Fitting an antibody to a vertebrate KH domain

The antibody Fv described here covered a surface of a vertebrate KH type-2 domain-containing protein made up of several strands, part of a neighbouring helix and a hydrophobic C-terminal tail. Nothing was measured: the structures were predicted, and every statement about binding was inferred from them.

Target sequence: MAVQISKKRKFVADGIFKAELNEFLTRELAEDGYSGVEVRVTPTRTEIIILATRTQNVLGEKGRRIRELTAVVQKRFGFPEGSVEVRDGWVIF

Starting antibody: VH: EVQLVQSGAEVKKPGSSVKVSCKASGGIFSYYGYSWVRQAPGQGLEWMGGIILSFGKINYAQKFQGRVTITADESTSTAYMELSSLRSEDTAVYYCARADIERHIIDSWGQGTLVTVSS VL: NFMLTQPHSVSESPGKTVTISCTRSSGSITDAYVYWYQQRPGSAPTTVIYRNDERASGVPDRFSGSIDSSSNSASLTISGLKTEDEADYYCQSDDPDVPAAVFGGGTKLTVL

Predicted structure:
Amino acid sequence: MAVQISKKRKFVADGIFKAELNEFLTRELAEDGYSGVEVRVTPTRTEIIILATRTQNVLGEKGRRIRELTAVVQKRFGFPEGSVEVRDGWVIF
Amino acid sequence: EVQLVQSGAEVKKPGSSVKVSCKASGGIFSYYGYSWVRQAPGQGLEWMGGIILSFGKINYAQKFQGRVTITADESTSTAYMELSSLRSEDTAVYYCARADIERHIIDSWGQGTLVTVSS
Amino acid sequence: NFMLTQPHSVSESPGKTVTISCTRSSGSITDAYVYWYQQRPGSAPTTVIYRNDERASGVPDRFSGSIDSSSNSASLTISGLKTEDEADYYCQSDDPDVPAAVFGGGTKLTVL
């Protein structure tokens, strides 16, 4: 049986998600100059933009690290496969 | 279509301040970064600082630290740069530039604002 | 703290190829992406190359960017040179330690 989430509870759940995501990324990217995260929800997927001063470290060789981060976030936060993507953001300029 | 429209040219006295505006259209204003780059007559481009609205992140070039203030107003989709304690060396064209932080590209530049500092 | 050094000017004939260099003074050129901007007289800059070698929208494929870690430099290469390519060109890269955006001094390209 599915429980319908009220608008108030959805708002609180979204806030908890963002706080937990930020805590996770702060630890995971501590040595990469992590500066924050933004979540953008589109009709087709959720995009997670991370800001770190050492952008190429976050990306990793041929994008390997950022794909690994996408997989970890998907599994940890319960996203359906293909519904979430982690991207690196330009923080300095 | 993206457009950055800056406020008009200004003539200022040494020791005063100037505040240049940059009104953005196209896209969601808070999804971008906004940077300020100046160019003195006959000289190259010089980065002054920038703001990423959704993160509340502001970076200032060390040369301008203490004299420059960069702000933004989401309700009007406008970024601002204020430079205080003006000197004749601050005579320049001031550009705003919009960064698509996800794509790592400056996708638009304002038309430039000439600020002339003279006694 | 690093500087990006570009030649002051370069010139070449229409149809030929020109390369503009951008040499980083300290640390590695591979530590951050390199960008290239074009500025025609009296106009705002426009982006030509971003993220080392990607062309901005609308930029012809005769413009290309590259990185050479052995000489600690980036290059903008323009093949099939046209008179409309006559402009100033700036490289730019970020210093993540300051942090700061760093521009090269600019290169005036003349097409003779």

Residues are numbered sequentially along each chain, not by an antibody scheme. The target's tail, Trp90, Val91, Ile92 and Phe93, was held between the two antibody chains, with Phe93 reaching the framework. CDR-H2 lay on the strands around target Glu38 and Leu51, CDR-H3 reached Ile49 and Arg87 through Trp90, and the light-chain loops met Thr53, Arg54 and Gln56. Each mutant was made from the running best, initially the starting antibody, and compared with it.

1. Heavy-chain Tyr31Arg with light-chain Tyr33Leu left computed binding about the same. In CDR-H1, the arginine still rested against target Arg40, but lost a backbone hydrogen bond to it and brought like charges together. In CDR-L1, the leucine kept the contact with target Gln56 and added Thr55. Neither mutation was kept.

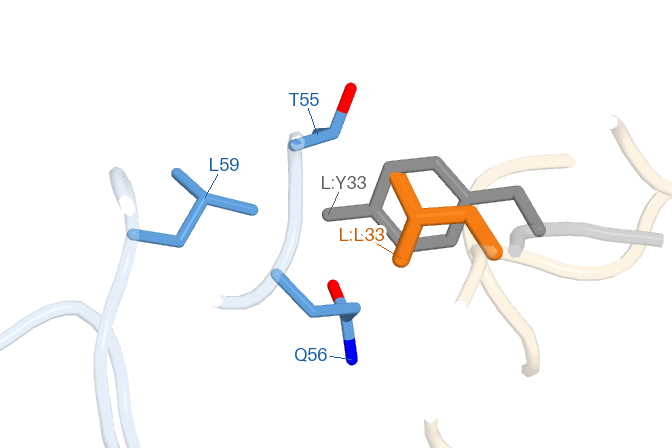
Light-chain Tyr33Leu, with the old side chain in gray, the new one in orange, and target Thr55, Gln56 and Leu59 in blue. Dashes in these pictures mark polar contacts in a single prediction; some don't hold up in repeat predictions, and the text doesn't count them.

2. Heavy-chain Tyr31Thr and light-chain Asp94His were predicted to be tolerated, without gain. The short threonine only grazed target Arg40. In CDR-L3, the histidine stayed against target Ile92 and exchanged the aspartate's hydrogen bond to Trp90 for one to the Thr53 backbone. Light-chain Tyr35 now bonded to Trp90, which may have compensated. The starting antibody remained the running best.

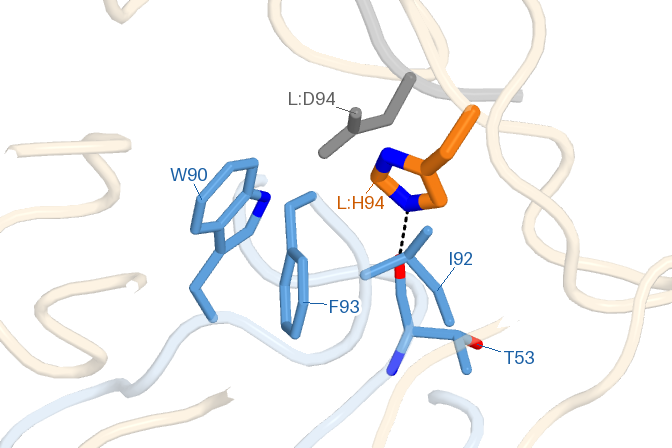
Light-chain Asp94His beside target Thr53, Trp90, Ile92 and Phe93.

3. Heavy-chain Tyr31Arg and Lys57Ile were predicted to strengthen binding. Arg31 again sat against target Arg40. In CDR-H2, the lysine had touched target Val91, whereas the isoleucine touched both Val91 and target Ser35, and nearby heavy-chain Phe55 gained contact with target Ile49. A branched hydrocarbon plausibly suited this largely nonpolar patch better than a flexible, charged side chain, although Lys57Ile was never tested alone. Both mutations were carried forward.

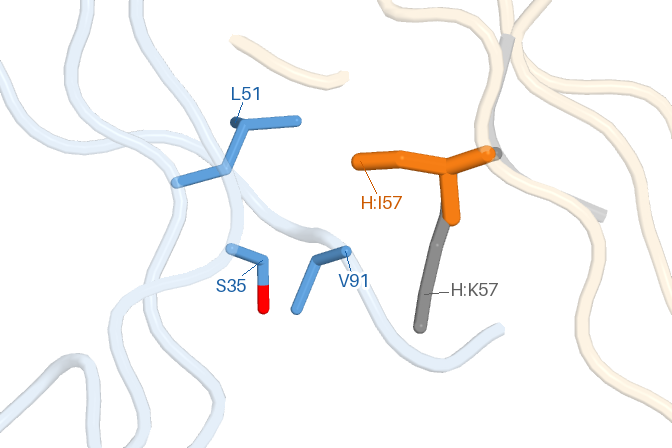
Heavy-chain Lys57Ile with target Ser35, Leu51 and Val91.

4. With heavy-chain Arg31Gln and Glu102Phe, computed binding went down sharply. The glutamine scarcely reached target Arg40. In CDR-H3, Glu102 had formed salt bridges with target Arg40 and Arg87; the phenylalanine gave these up and lay against Ile49 and Arg87. Both mutations thus loosened the hold on Arg40, and a rigid ring may have been a poor replacement there. The pair was discarded.

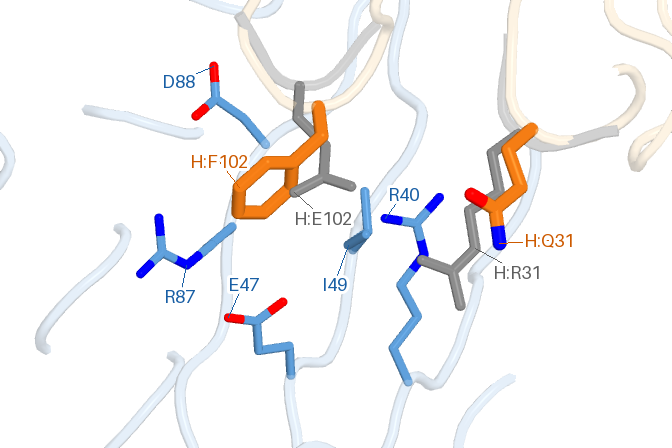
Heavy-chain Glu102Phe and Arg31Gln among target Arg40, Glu47, Ile49, Arg87 and Asp88.

5. Light-chain Thr30Gly and Pro96Asp were disfavored by the calculation. Position 30, in CDR-L1, only brushed target Gln56 before and after. In CDR-L3, the aspartate preserved the backbone hydrogen bond to target Thr53 and the contact with Arg54, but not the proline's close fit against Thr53. Removing a proline and adding a glycine may also have made these loops more flexible. The running best was unchanged.

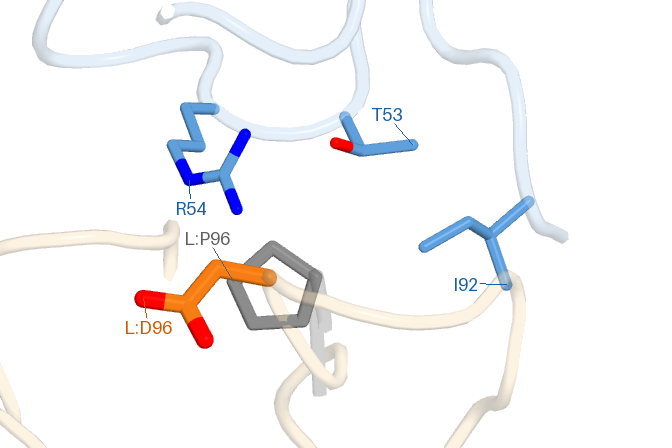
Light-chain Pro96Asp near target Thr53, Arg54 and Ile92.

6. Heavy-chain Ile105Val with light-chain Pro99Asp made little difference to predicted binding. Either side chain at CDR-H3 position 105 made only glancing contact with target Trp90. In CDR-L3, Pro99 had leaned on target Ile92, while the aspartate hardly met it, suggesting that this contact was dispensable. The mutations were not retained.

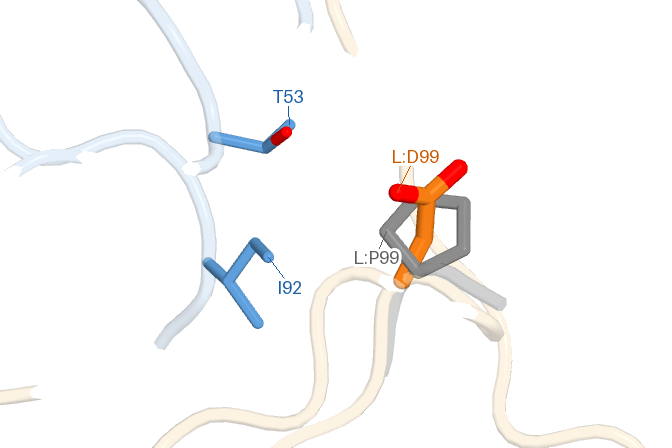
Light-chain Pro99Asp with target Thr53 and Ile92.

7. Heavy-chain Ile105Val and light-chain Asp97Trp were predicted to be neutral. The valine again stayed at the fringe of target Trp90. The tryptophan in CDR-L3 replaced a salt bridge to target Arg54 with close contact against the same residue, and light-chain Pro96 gained a backbone hydrogen bond to it. Aromatic rings often sit well against arginine, so one interaction may have substituted for another. The running best stood.

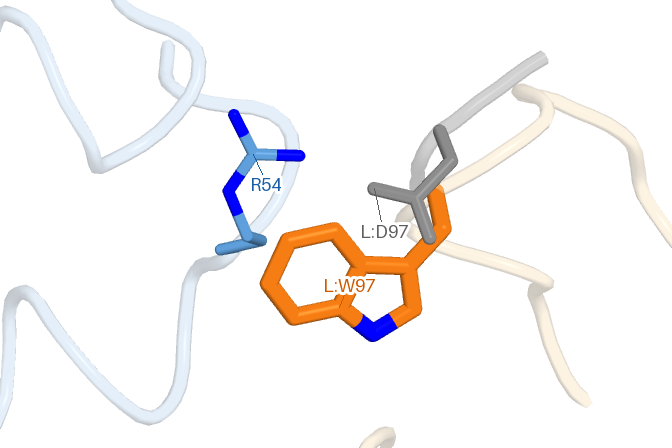
Light-chain Asp97Trp next to target Arg54.

8. After heavy-chain Ile101Val and light-chain Ala32Gly, computed binding held roughly steady. Position 101 in CDR-H3 bonded to target Trp90 backbone to backbone, an interaction the smaller valine preserved while also touching Gly89. Light-chain position 32 remained marginal to target Gln56. Trimming these side chains apparently removed little of value, and neither mutation was adopted.

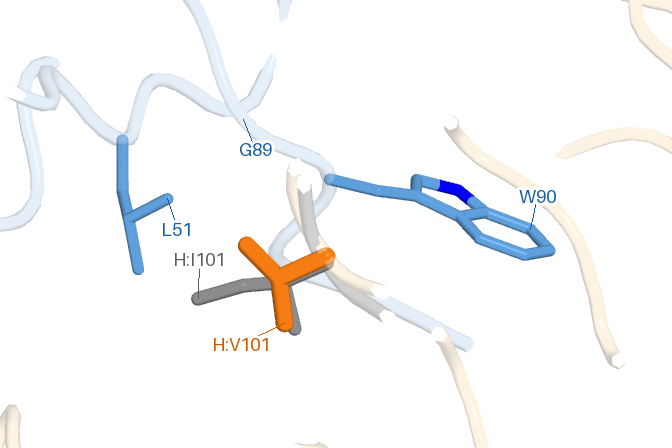
Heavy-chain Ile101Val alongside target Leu51, Gly89 and Trp90.

9. Heavy-chain His104Val and light-chain Ala100Val were predicted to be severely damaging. His104 in CDR-H3 had fitted against target Thr55, Gly89 and Trp90 and hydrogen-bonded to Asp88, whereas Ala100 in CDR-L3 had only skimmed Ile92. The mutant could not be placed reliably on the target, so its contacts were unknown. Losing the histidine's polar ring is a likely cause, though crowding by the light-chain valine cannot be excluded. Both were dropped.

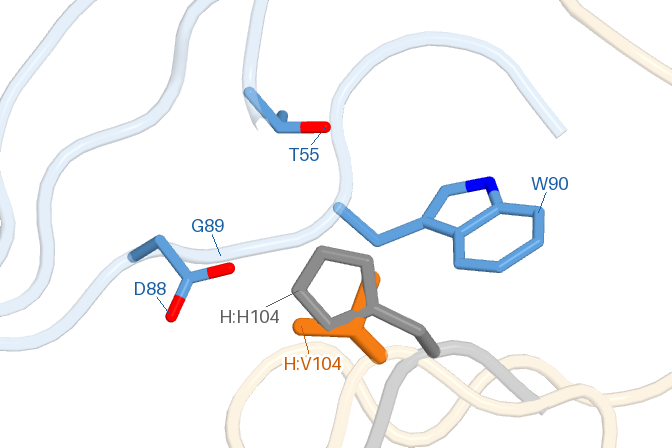
Heavy-chain His104Val with target Thr55, Asp88, Gly89 and Trp90.

10. Heavy-chain Phe55Tyr with light-chain Pro99Ala was predicted to diminish binding greatly. Phe55 had spread across target Gly36, Val37, Glu38, Ile49 and Leu51, but the tyrosine retained only Glu38 and Leu51. The alanine largely let go of target Ile92. Since a similar loss was tolerated in mutant 6, suspicion falls on the tyrosine, whose hydroxyl may not have fitted against the strands. The pair was set aside.

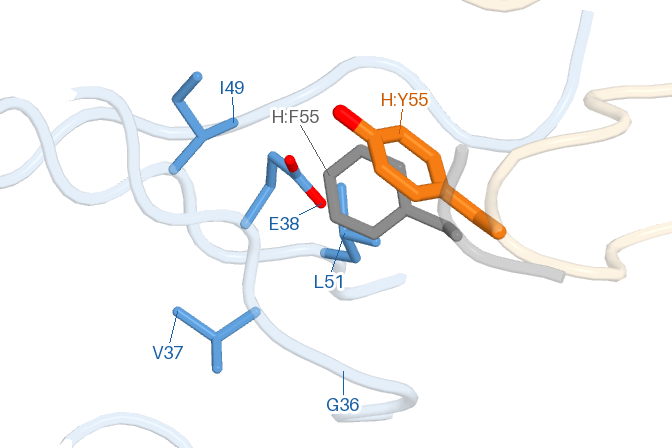
Heavy-chain Phe55Tyr beside target Gly36, Val37, Glu38, Ile49 and Leu51.

11. Heavy-chain Ser35Thr and Ile57Val were predicted to weaken binding. The threonine in CDR-H1 kept the serine's hydrogen bond to the target Phe93 backbone, but its close contact shifted from Phe93 to Ile92. The shorter valine scarcely reached target Ser35 and Val91, both of which the isoleucine had touched. Either lost reach or a disturbed seating of the tail could explain the result. Neither mutation went forward.

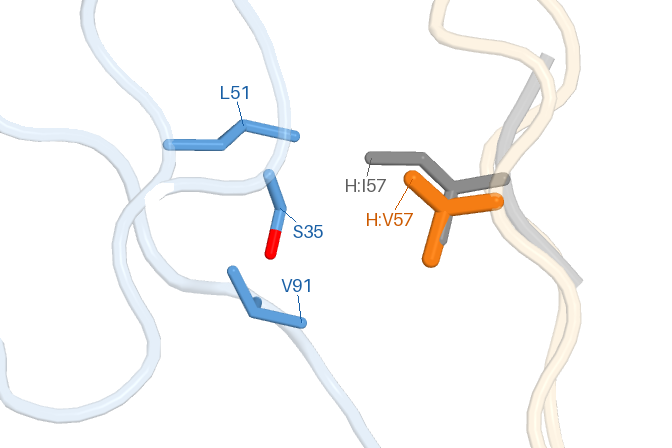
Heavy-chain Ile57Val near target Ser35, Leu51 and Val91.

12. Heavy-chain Ile105Pro and light-chain Tyr33Ala were strongly disfavored by the calculation. The proline made no consistent contact with the target, and the alanine lost the tyrosine's fit against target Thr55 and Gln56. Valine and leucine, respectively, had been tolerated at these positions, so proline may have distorted CDR-H3, alanine may have been too small to cover the helix, or both. The running best stayed in place.

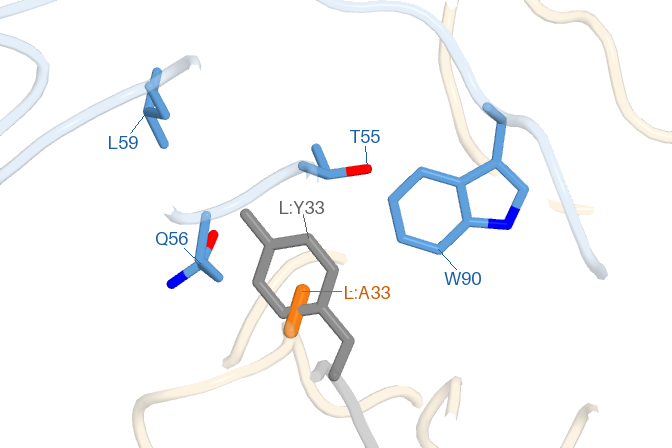
Light-chain Tyr33Ala with target Thr55, Gln56, Leu59 and Trp90.

13. For heavy-chain Phe55Arg with light-chain Tyr33Thr, computed binding went down steeply. No dependable model of the complex emerged, so only the old contacts offered clues. A long, charged arginine may have fitted poorly where the phenylalanine had lain across the target strands, and threonine may have covered target Thr55 and Gln56 less well than tyrosine. This mutant was also rejected.

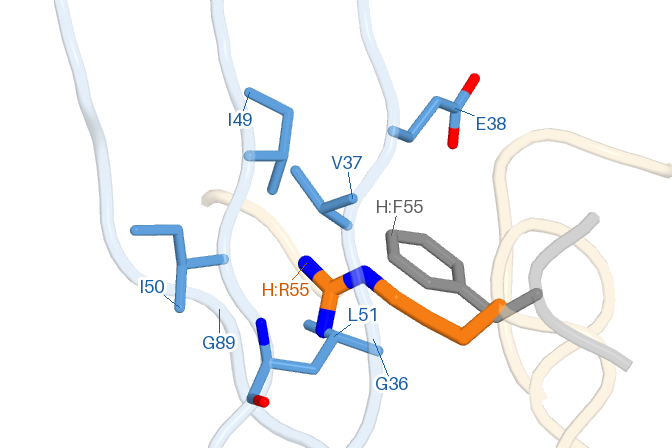
Heavy-chain Phe55Arg, laid onto the earlier design's pose, with target Gly36, Val37, Glu38, Ile49, Ile50, Leu51 and Gly89.

14. Heavy-chain Asn59Met and Glu102Ile were predicted to boost binding. In CDR-H2, the methionine traded a hydrogen bond to the target Val91 backbone for nonpolar contact with Val91 and Ile92. The isoleucine kept contact with target Ile49 while giving up the salt bridges to Arg40 and Arg87. Those bridges were therefore not essential in the model, which suggests that mutant 4 suffered from the ring's shape, its partner mutation or a lack of compensation elsewhere. Both mutations joined the running best.

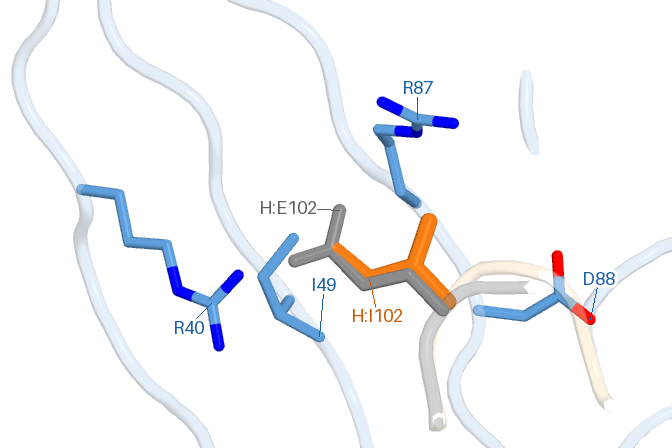
Heavy-chain Glu102Ile among target Arg40, Ile49, Arg87 and Asp88.

15. Heavy-chain Phe55Asn and light-chain Asp94Met were predicted to be advantageous. The asparagine covered less than the phenylalanine, but stayed against target Leu51 and hydrogen-bonded to the Val37 backbone. A compact amide may have fitted where the longer tyrosine and arginine could not. The methionine lost the aspartate's hydrogen bond to target Trp90 and remained against Ile92, plausibly a better neighbour for a nonpolar side chain. Both mutations were kept, though their contributions could not be separated.

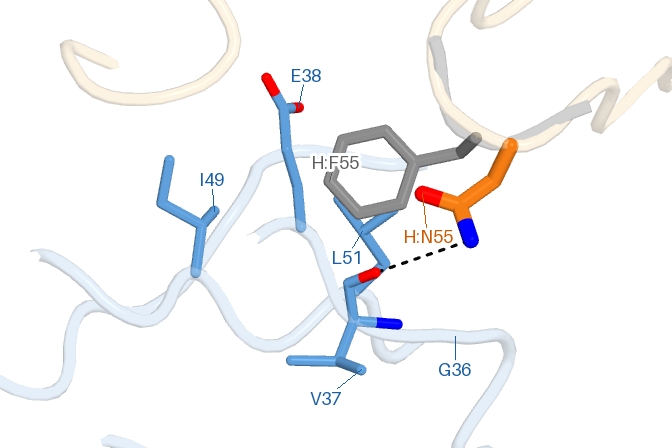
Heavy-chain Phe55Asn with target Gly36, Val37, Glu38, Ile49 and Leu51.

Mutant 15 was the best design overall, with a confidently modelled interface and far better predicted binding than the starting antibody. It carried heavy-chain Tyr31Arg, Phe55Asn, Lys57Ile, Asn59Met and Glu102Ile, together with light-chain Asp94Met.

Final antibody: VH: EVQLVQSGAEVKKPGSSVKVSCKASGGIFSRYGYSWVRQAPGQGLEWMGGIILSNGIIMYAQKFQGRVTITADESTSTAYMELSSLRSEDTAVYYCARADIIRHIIDSWGQGTLVTVSS VL: NFMLTQPHSVSESPGKTVTISCTRSSGSITDAYVYWYQQRPGSAPTTVIYRNDERASGVPDRFSGSIDSSSNSASLTISGLKTEDEADYYCQSMDPDVPAAVFGGGTKLTVL

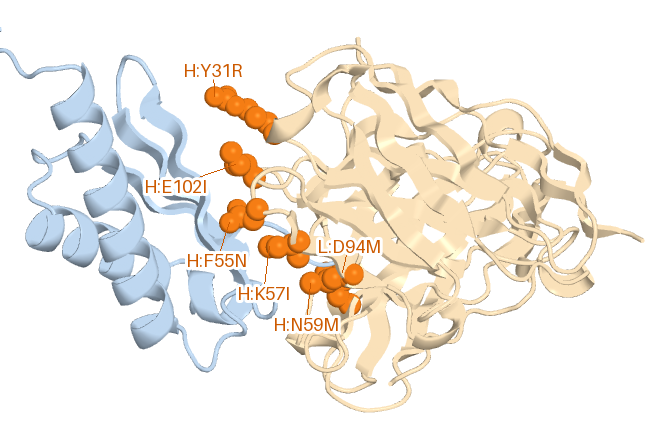
The whole final complex, with the target in pale blue, the antibody in pale orange and the side chains that differ from the start as orange spheres.

Against this target, the predictions favored a largely nonpolar enclosure for the tail from Trp90 to Phe93, with hydrogen bonds to its backbone. Heavy-chain Ser35, Trp47 and Ile101 supplied those bonds, while heavy-chain Met59 and light-chain Met94 lay against the tail. Over the target strands, the favored heavy-chain residues were a compact hydrogen-bonding asparagine at 55 and isoleucines at 57 and 102, with His104 retained beside target Asp88. Near the helix, the predictions favored keeping light-chain Pro96 and a sizeable side chain, tyrosine or leucine, at light-chain 33. Heavy-chain 31 and light-chain 97 accepted quite different chemistries.

The mutations to avoid, each judged only as part of a pair, were tyrosine or arginine at heavy-chain 55, phenylalanine at 102, valine at 104, proline at 105, and threonine at 35 combined with valine at 57. In the light chain, the predictions went against small residues at 33 and against aspartate at 96 combined with glycine at 30.